A nanobody against a bacterial metal-dependent phosphohydrolase

The nanobody covered a largely helical surface of a bacterial metal-dependent phosphohydrolase, where nonpolar side chains lay among charged and polar ones and loops bordered the site. All structures and binding outcomes here were computational predictions, and none was measured.

Target sequence: MTRPDPSPPPAADPMYAAMAVAAFAIVTLAGTRSSDTGQHILRVQQYVQALVQRLKEHPRFAAALTESYCRVLFQSALLHDMGTIGIPDRILLKPAALTPAEYEIIKSHTTLARDAIEQAELTLGYQAPLLQTVKELAYSHHEKWDGSGYPQGLSEENIPLSARLMAIADVYDALISERVYRAGLPHDQAVGIIFQGRASHFDPDMVDVFIEIQDEFRAIALRFADTGQDMQRKMAYMANAIAEEVQL

Starting nanobody: QVQLQESGGGLVQAGGSLRLSCAASGNISSFRSVGWYRQAPGKERELVASILSDGGSFYADSVKGRFTISRDNAKNTVYLQMNSLKPEDTAVYYCAALSKSAPFIDLYNPDYPGYWGQGTQVTVSS

Predicted complex (target, then binder):
């Protein structure tokens, strides 16, 4: 069986274009509330693409990773955290560790994302086939291979393929990204932390592929690095959110 | 209540060797991973090596080829054999364990990776 090539969608496909525009609009709106930048989203898309290109050759995954599925997955990755729009700024942007109660609230971003899409489908009387991967990915990307994740506690192959891919990409990006409270980790440290989660947090075969292609992840992180202006915007937004909390 | 106790640190000349031991009060096979971390003065703590419950191991680029992590389940101990030591290896070395039930990565959870020893000093003189 030949490996599918995940080519970009044709320019004349209005449904793909509409989905892409809607996804970037949602990302842009989310960015106005948080310091999350387009660079994070672009990096995550590239990480998922890099994994997929190698996993197409893997016996467990080759049949599922068709050209059309890979294109939908690439676009769907943009929206994996869309539910964070529904999380209060005082929790989402807290400059300290969350309490257990705050952590339960932040976990709901997965459910909020799935529910937003389902409510739209109910209102319109139509299920959007192209958004089923978005719904699946957003809902399940915090599930863990050993069943200790959320929101459902799915384990192993019961976790959607899209969510298993996203888990590695999202965690890698979180580890290497500069935060207001800490510097991003060097690449080899992030790789070590992901390795520690092999067969517990992450699909073990996907971790093995990640380790094999890790230099591609390093190159993506460097190519799409956040700028000093991105960090300045993040710090300014957080300062304003803190000031609003105090002015009760 | 899991306790981890490091031993085997000390002063050694560049090019020398040391073997660190991490003895656990609980069954080490119940942990998702056991790792060695180090922290030099004024630097962030970094992962040096880790070993999974199935025996797989990881090494930081700075120590690859020189350090070997191993596990002896009968002695409930994880070892770090450090060869060809360099002055930049000078640090406090910590053993840390991530239990199978603990969150693996959660930037909002301050307890990552879970259980820590008190550390043992390694000093490499030139």

Residues were numbered sequentially along each chain, without an antibody numbering scheme. At the start, the binder's CDR2 and nearby framework lay along the target helix from D188 to G197. CDR3 reached target V171, A174, I193 and the loop residues H201 and F202, while CDR1 met target D146 and S200. Each round made substitutions in the binder and was compared with the baseline, the best design up to that point.

Round 1 tried F58->Y/A102->G/F104->I, and the predicted grip on the target was looser than before. In CDR2, Y58 added a hydrogen bond to the backbone of target D188, and in CDR3, G102 only grazed the target. F104 had rested against target I193, Q196, G197, H201 and F202, but I104 kept only H201. That lost packing plausibly outweighed the new bond.

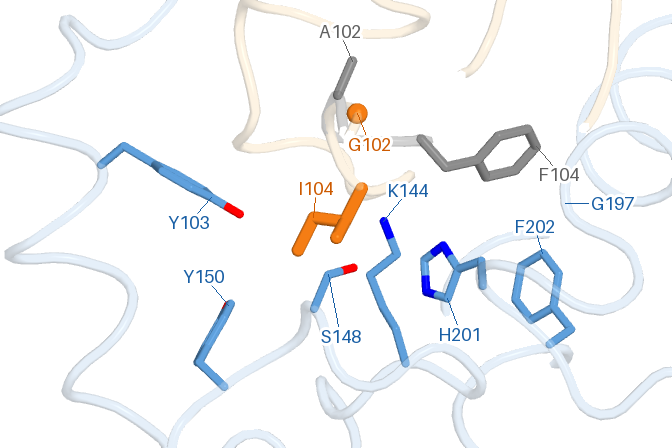
F104->I and A102->G near target K144, H201 and F202, with old side chains gray, new ones orange and target residues blue. The close-ups each come from a single predicted structure, whose polar contacts are dashed; some don't hold up in repeat predictions, and the text doesn't count them.

Round 2 tried L52->I/G56->R/Y108->W, and modelled binding deteriorated sharply, leaving no reliable pose. Binder L52 had lain against target F195, Q196 and R198, G56 near target F195, and Y108 against target L98 and I106. Altered branching or added bulk could have disturbed any of these fits.

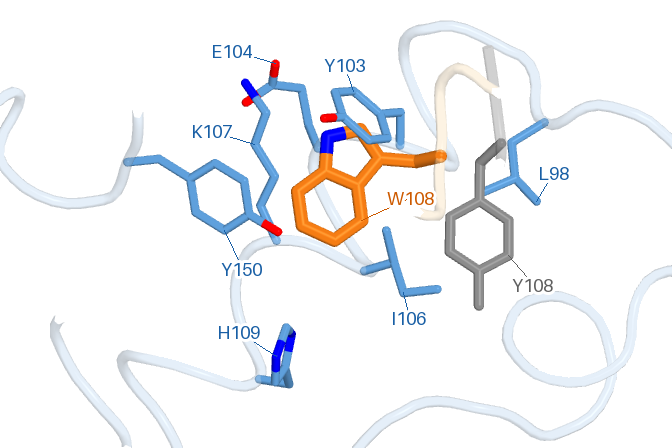
Y108->W near target L98, Y103 and I106, with the variant laid onto the earlier pose.

Round 3 tried S57->T/F58->Y/P103->D, and the predicted consequence was stronger binding. Y58 kept the ring's packing on target V191, G192 and F195, and its hydroxyl bonded to the backbone of target D188. Where proline had only brushed target K144, binder D103 formed a salt bridge with it and a hydrogen bond to target Y103. T57, like the serine, hardly reached target F195. The added polar contacts probably helped, although binder F104 slipped off target H201. This variant became the baseline.

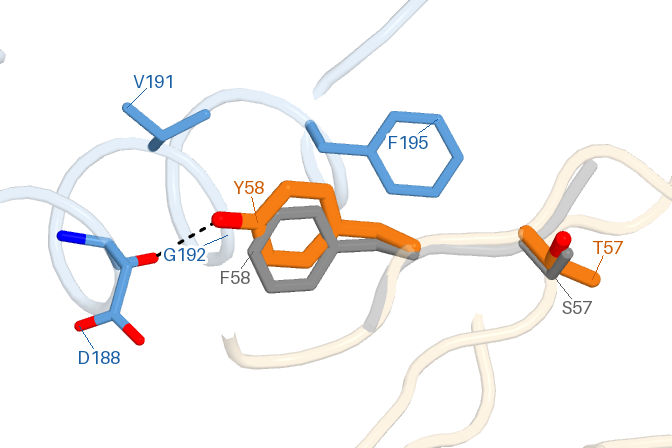
F58->Y and S57->T beside target D188, V191, G192 and F195.

Round 4 tried D54->Q/D106->W/Y108->I, which was estimated to diminish binding greatly. No dependable pose emerged. Glutamine lacked the charge for binder D54's salt bridge with target R198. In CDR3, the substitutions replaced an aspartate bonded to target Y103 and a ring lying against target Y103 and I106. Any of these losses might have mattered.

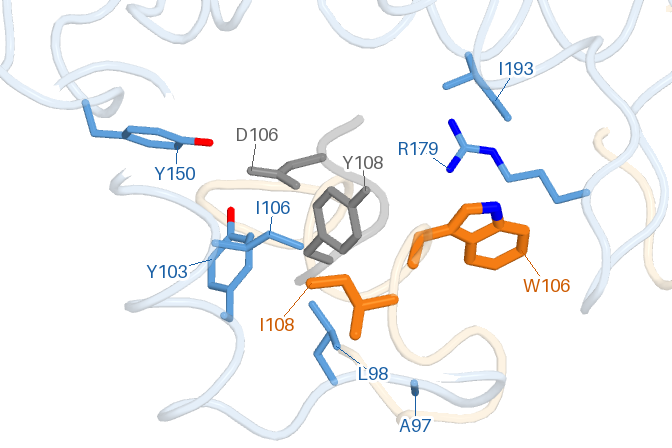
D106->W and Y108->I near target L98, Y103 and I106, with the variant laid onto the earlier pose.

In round 5, the R32->N/Y58->K/I105->D variant had a far looser predicted grip and could not be placed with confidence. It gave up the salt bridge from CDR1's R32 to target D146, along with the Y58 ring. It also put a carboxylate where binder I105 had touched target V171, I193, H201 and F202, a mostly nonpolar setting likely to make shedding water costly.

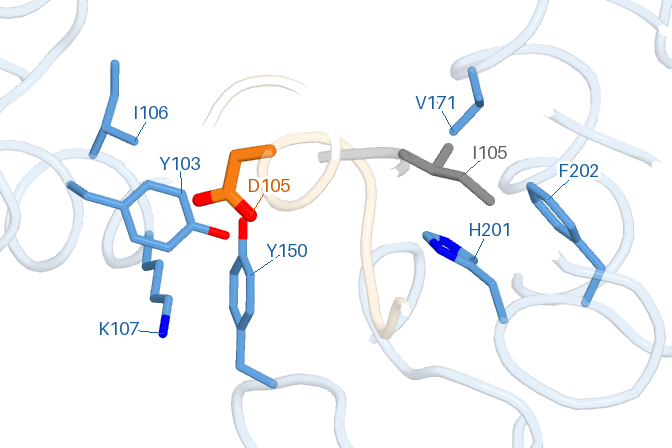
I105->D near target V171, H201 and F202, with the variant laid onto the earlier pose.

Round 6 tried Y58->L/D103->T/I105->V, and computed binding fell steeply, with the pose left uncertain. Leucine offered neither a flat ring for target G192 and F195 nor a hydroxyl for target D188. Threonine lacked the charge to pair with target K144, and valine shortened a well-surrounded side chain. Keeping positions 58 and 105 hydrophobic did not rescue this combination.

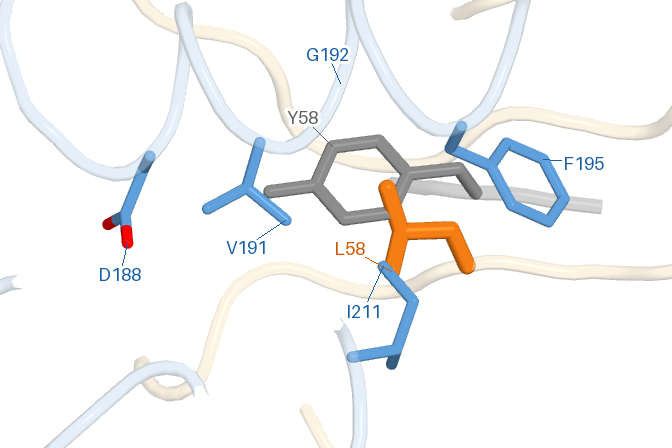
Y58->L beside target D188, V191, G192 and F195.

Round 7 tried D54->S/I105->T/L107->F, with much weaker binding as the predicted consequence and no trustworthy pose. Serine removed the charge facing target R198, and threonine brought a hydroxyl toward target V171 and I193. Binder L107 had sat against target A174, where a rigid ring may have been hard to accommodate.

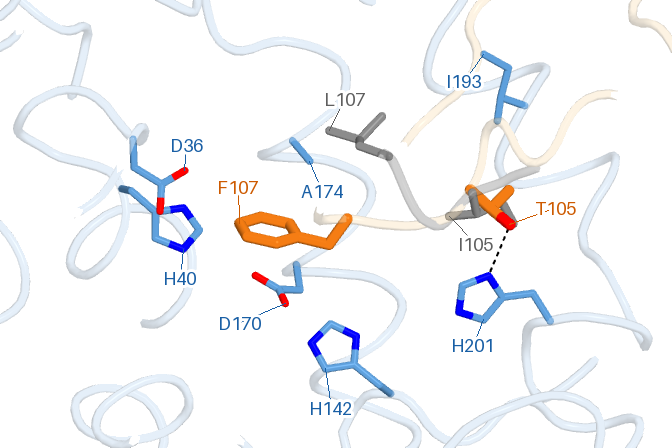
I105->T and L107->F near target D170, A174, I193 and H201.

Round 8 tried R32->Y/Y58->L/N109->M, which was estimated to reduce binding severely. The binder found no settled position. Its N109 had only skimmed target Y103, so the likelier causes were the loss of R32's charge beside target D146 and of the Y58 ring and hydroxyl.

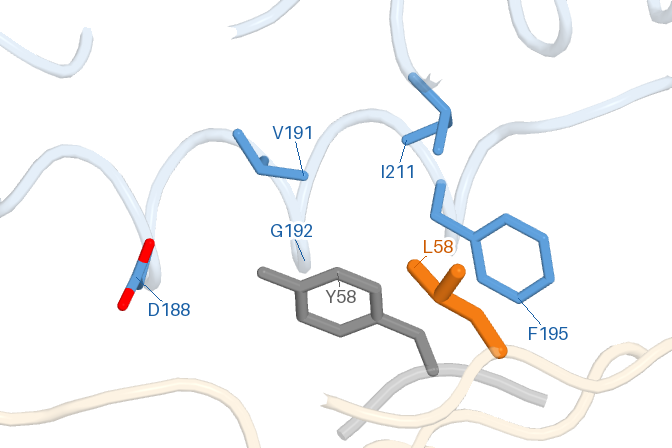
Y58->L near target V191, G192, F195 and I211.

In round 9, the V34->M/F104->L/Y112->P variant had a tighter predicted grip, and the pose shifted. F104 had no stable contact in the baseline, whereas L104 nestled against target I193, Q196, H201 and F202. Neither M34 nor P112 held a contact, and target Q196 lost hydrogen bonds from binder Y112 and S50 but gained one from S33. Binder L107 now reached target I193, and Y108 reached target L185. Leucine's fit was an appealing explanation, but the other substitutions may have reshaped the loops. This variant became the baseline.

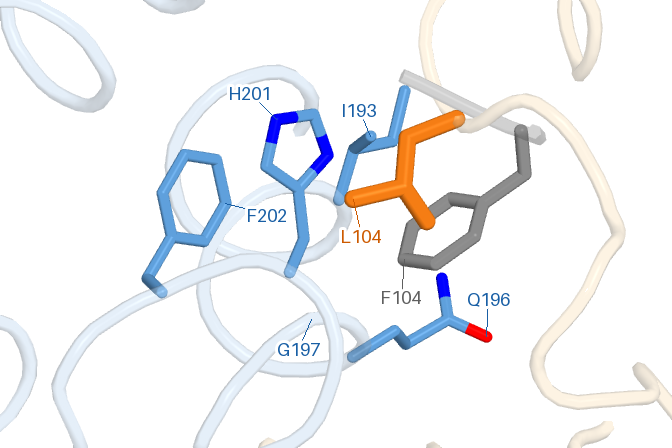
F104->L among target I193, Q196, H201 and F202.

Round 10 tried S99->D/S101->G/L104->I, and modelled binding deteriorated greatly, yielding no credible pose. Neither CDR3 serine had been holding the target, although new charge or flexibility could have altered the loop. Isoleucine branches closer to the backbone than leucine and may have fitted poorly between target I193 and F202, echoing round 1.

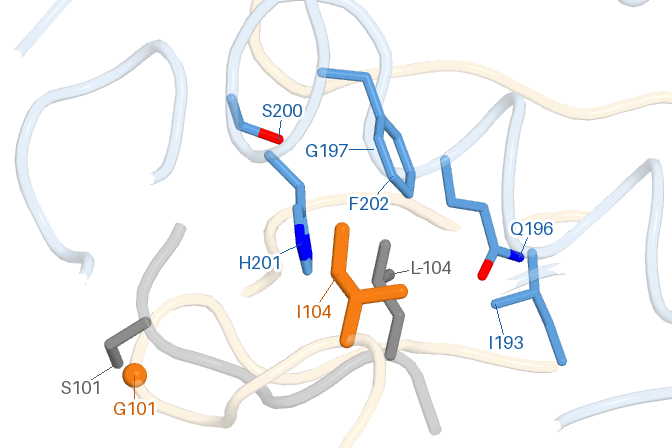
L104->I and S101->G near target I193, S200, H201 and F202.

Round 11 tried S101->G/N109->D/D111->G, and the predicted consequence was weaker binding. None of the original residues had a steady target contact. G101 gained a backbone hydrogen bond to target D146, while binder S33 lost its bond to target Q196. The contacts did not clearly explain the decline, though the glycines might have loosened CDR3.

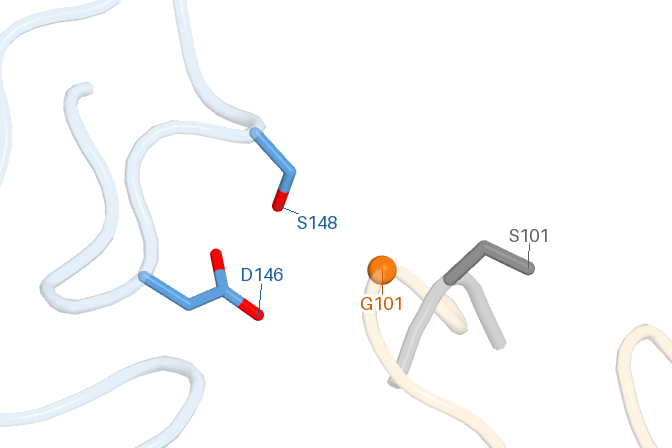
S101->G beside target D146 and S148.

Round 12 tried Y58->F/Y108->L/P110->G, which was estimated to diminish binding. F58 kept the ring's packing but could not bond to target D188. L108 traded target L185 for A174, L175 and a backbone hydrogen bond to R182, and G110, like the proline, made no lasting contact. Binder D103 regained target K144, and S50 replaced S33 in bonding to target Q196. With such mixed changes, the missing hydroxyl was only one possible cause.

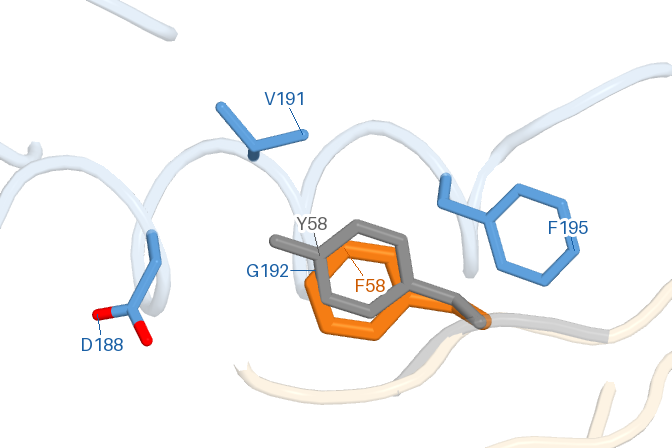
Y58->F beside target D188, V191, G192 and F195.

In round 13, the R32->V/L52->V/K100->A variant's predicted grip was far looser. V32 still touched target S200 but lost arginine's hydrogen bond to it and its contact with target Q196. V52 kept target F195 and Q196 but fell short of R198, and binder S33 lost its bond to target Q196. K100 had been only marginally involved, so lost reach at positions 32 and 52 seemed the likelier cause.

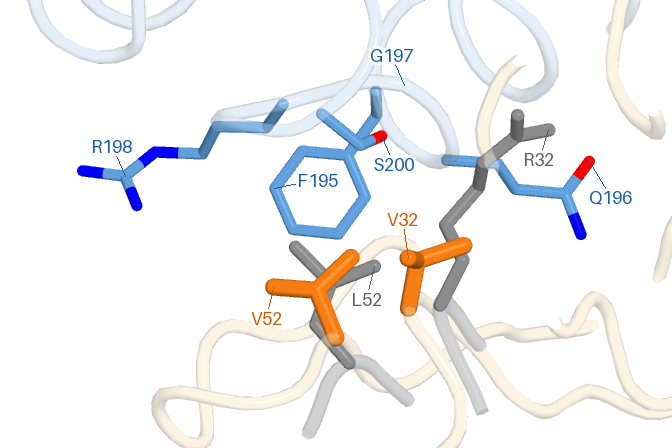
L52->V and R32->V beside target F195, Q196, R198 and S200.

Round 14 tried L52->W/D54->R/K100->L, and computed binding dropped sharply, with no convincing pose. R54 put a positive charge where aspartate had paired with target R198, probably turning attraction into repulsion. Tryptophan may also have crowded target F195 and Q196, while K100 had merely brushed target D146 and S200.

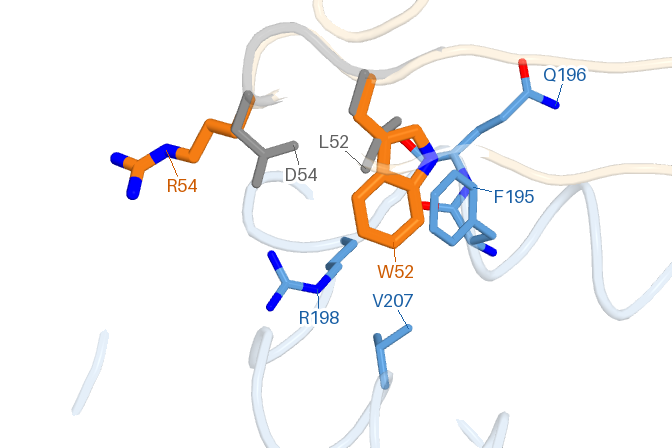
L52->W and D54->R near target F195, Q196 and R198, with the variant laid onto the earlier pose.

Round 15 tried L104->Y/I105->L/L107->V, and the predicted consequence was roughly preserved binding, in a shifted pose. Y104 retained only target H201. However, L105 moved from target V171 to L175 and I193, and V107 moved from target I193 to D170, V171 and A174. These neighbors may have compensated by redistributing the nonpolar packing. The baseline stayed as it was.

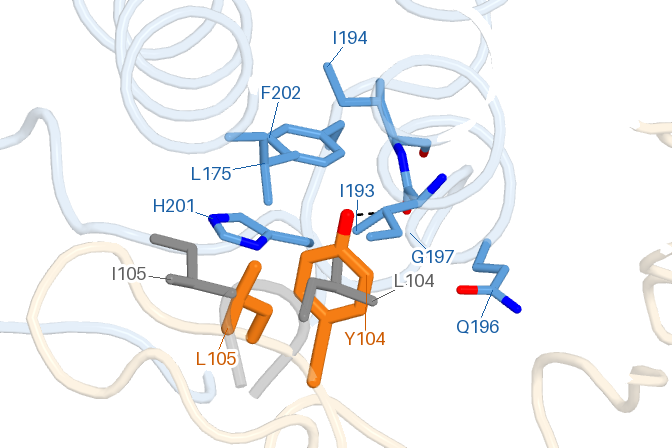
L104->Y and I105->L near target L175, I193, H201 and F202.

Round 16 tried Y58->N/L104->I/G114->L, which was estimated to weaken binding greatly and left the pose unresolved. Asparagine could not supply a ring's broad contact with target V191, G192 and F195, and isoleucine again changed the shape facing target I193 and F202. Binder G114 had no steady contact, so any effect there was probably indirect.

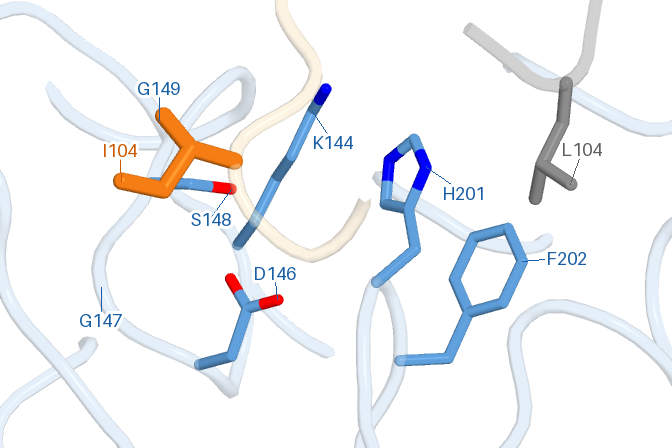
L104->I near target K144, H201 and F202, with the variant laid onto the earlier pose.

In round 17, the S33->N/L98->S/L104->N variant had a much looser predicted grip and a shifted pose. N33 still bonded to target Q196, now through that residue's backbone, and S98 lost leucine's faint contact with it. N104 left the patch around target I193 and F202 to bond with target K144. Binder L107 and Y108 also lost their packing, which suggested that the new polar contacts could not replace the nonpolar ones.

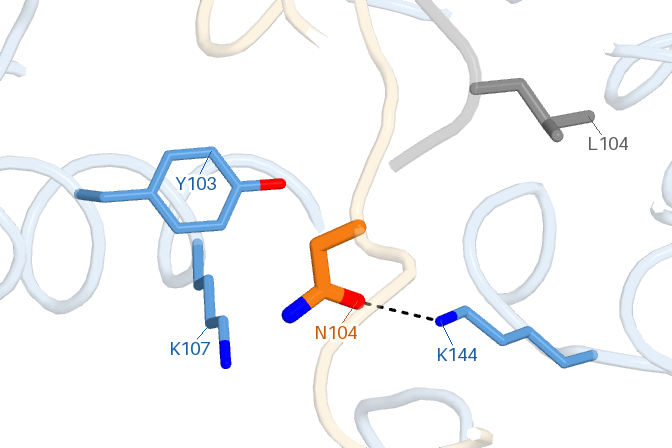
L104->N near target Y103, K107 and K144, with the old binder laid onto the new pose.

The best design overall came from round 9 and carried V34->M/S57->T/F58->Y/P103->D/F104->L/Y112->P. It had a confidently modelled interface and was predicted to bind far better than the start.

Final nanobody: QVQLQESGGGLVQAGGSLRLSCAASGNISSFRSMGWYRQAPGKERELVASILSDGGTYYADSVKGRFTISRDNAKNTVYLQMNSLKPEDTAVYYCAALSKSADLIDLYNPDPPGYWGQGTQVTVSS

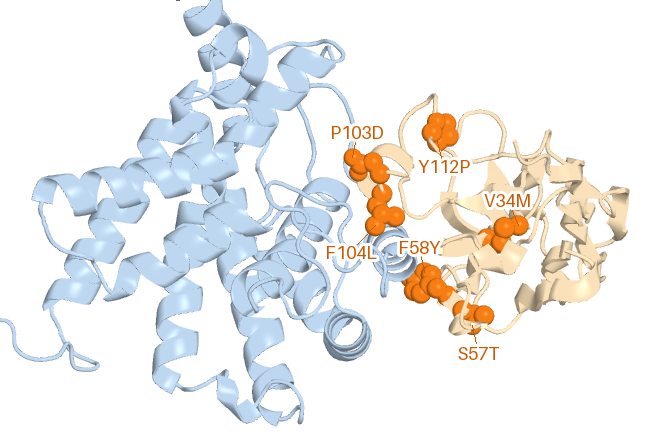
The whole final complex, with the target pale blue, the binder pale orange and side chains that differ from the start as orange spheres.

No substitution was tested alone, so the preferences at individual positions remained inferences. Along the target's D188 to G197 helix, the predictions favored an aromatic ring at binder position 58, preferably tyrosine for its bond to the target backbone. They also favored binder L52 against target F195 and Q196, an acidic residue at 54 facing target R198, and a long, hydrogen-bonding arginine at 32 near target S200. Binder S33 and Y37 bonded to target Q196. Framework L47 and D61, which were never varied, bonded to target Q189 and D188, and D61 also paired with target R218.

In CDR3, the predictions favored nonpolar packing, with L104 against target I193, H201 and F202, I105 against target V171, L107 against target I193 and Y108 against target L185. Tyrosine, leucine and valine together at 104, 105 and 107 did about as well. The predictions disfavored combinations with isoleucine or asparagine at 104, a small or polar residue at 105, no ring at 58, no negative charge at 54, or a replacement for R32 or L52.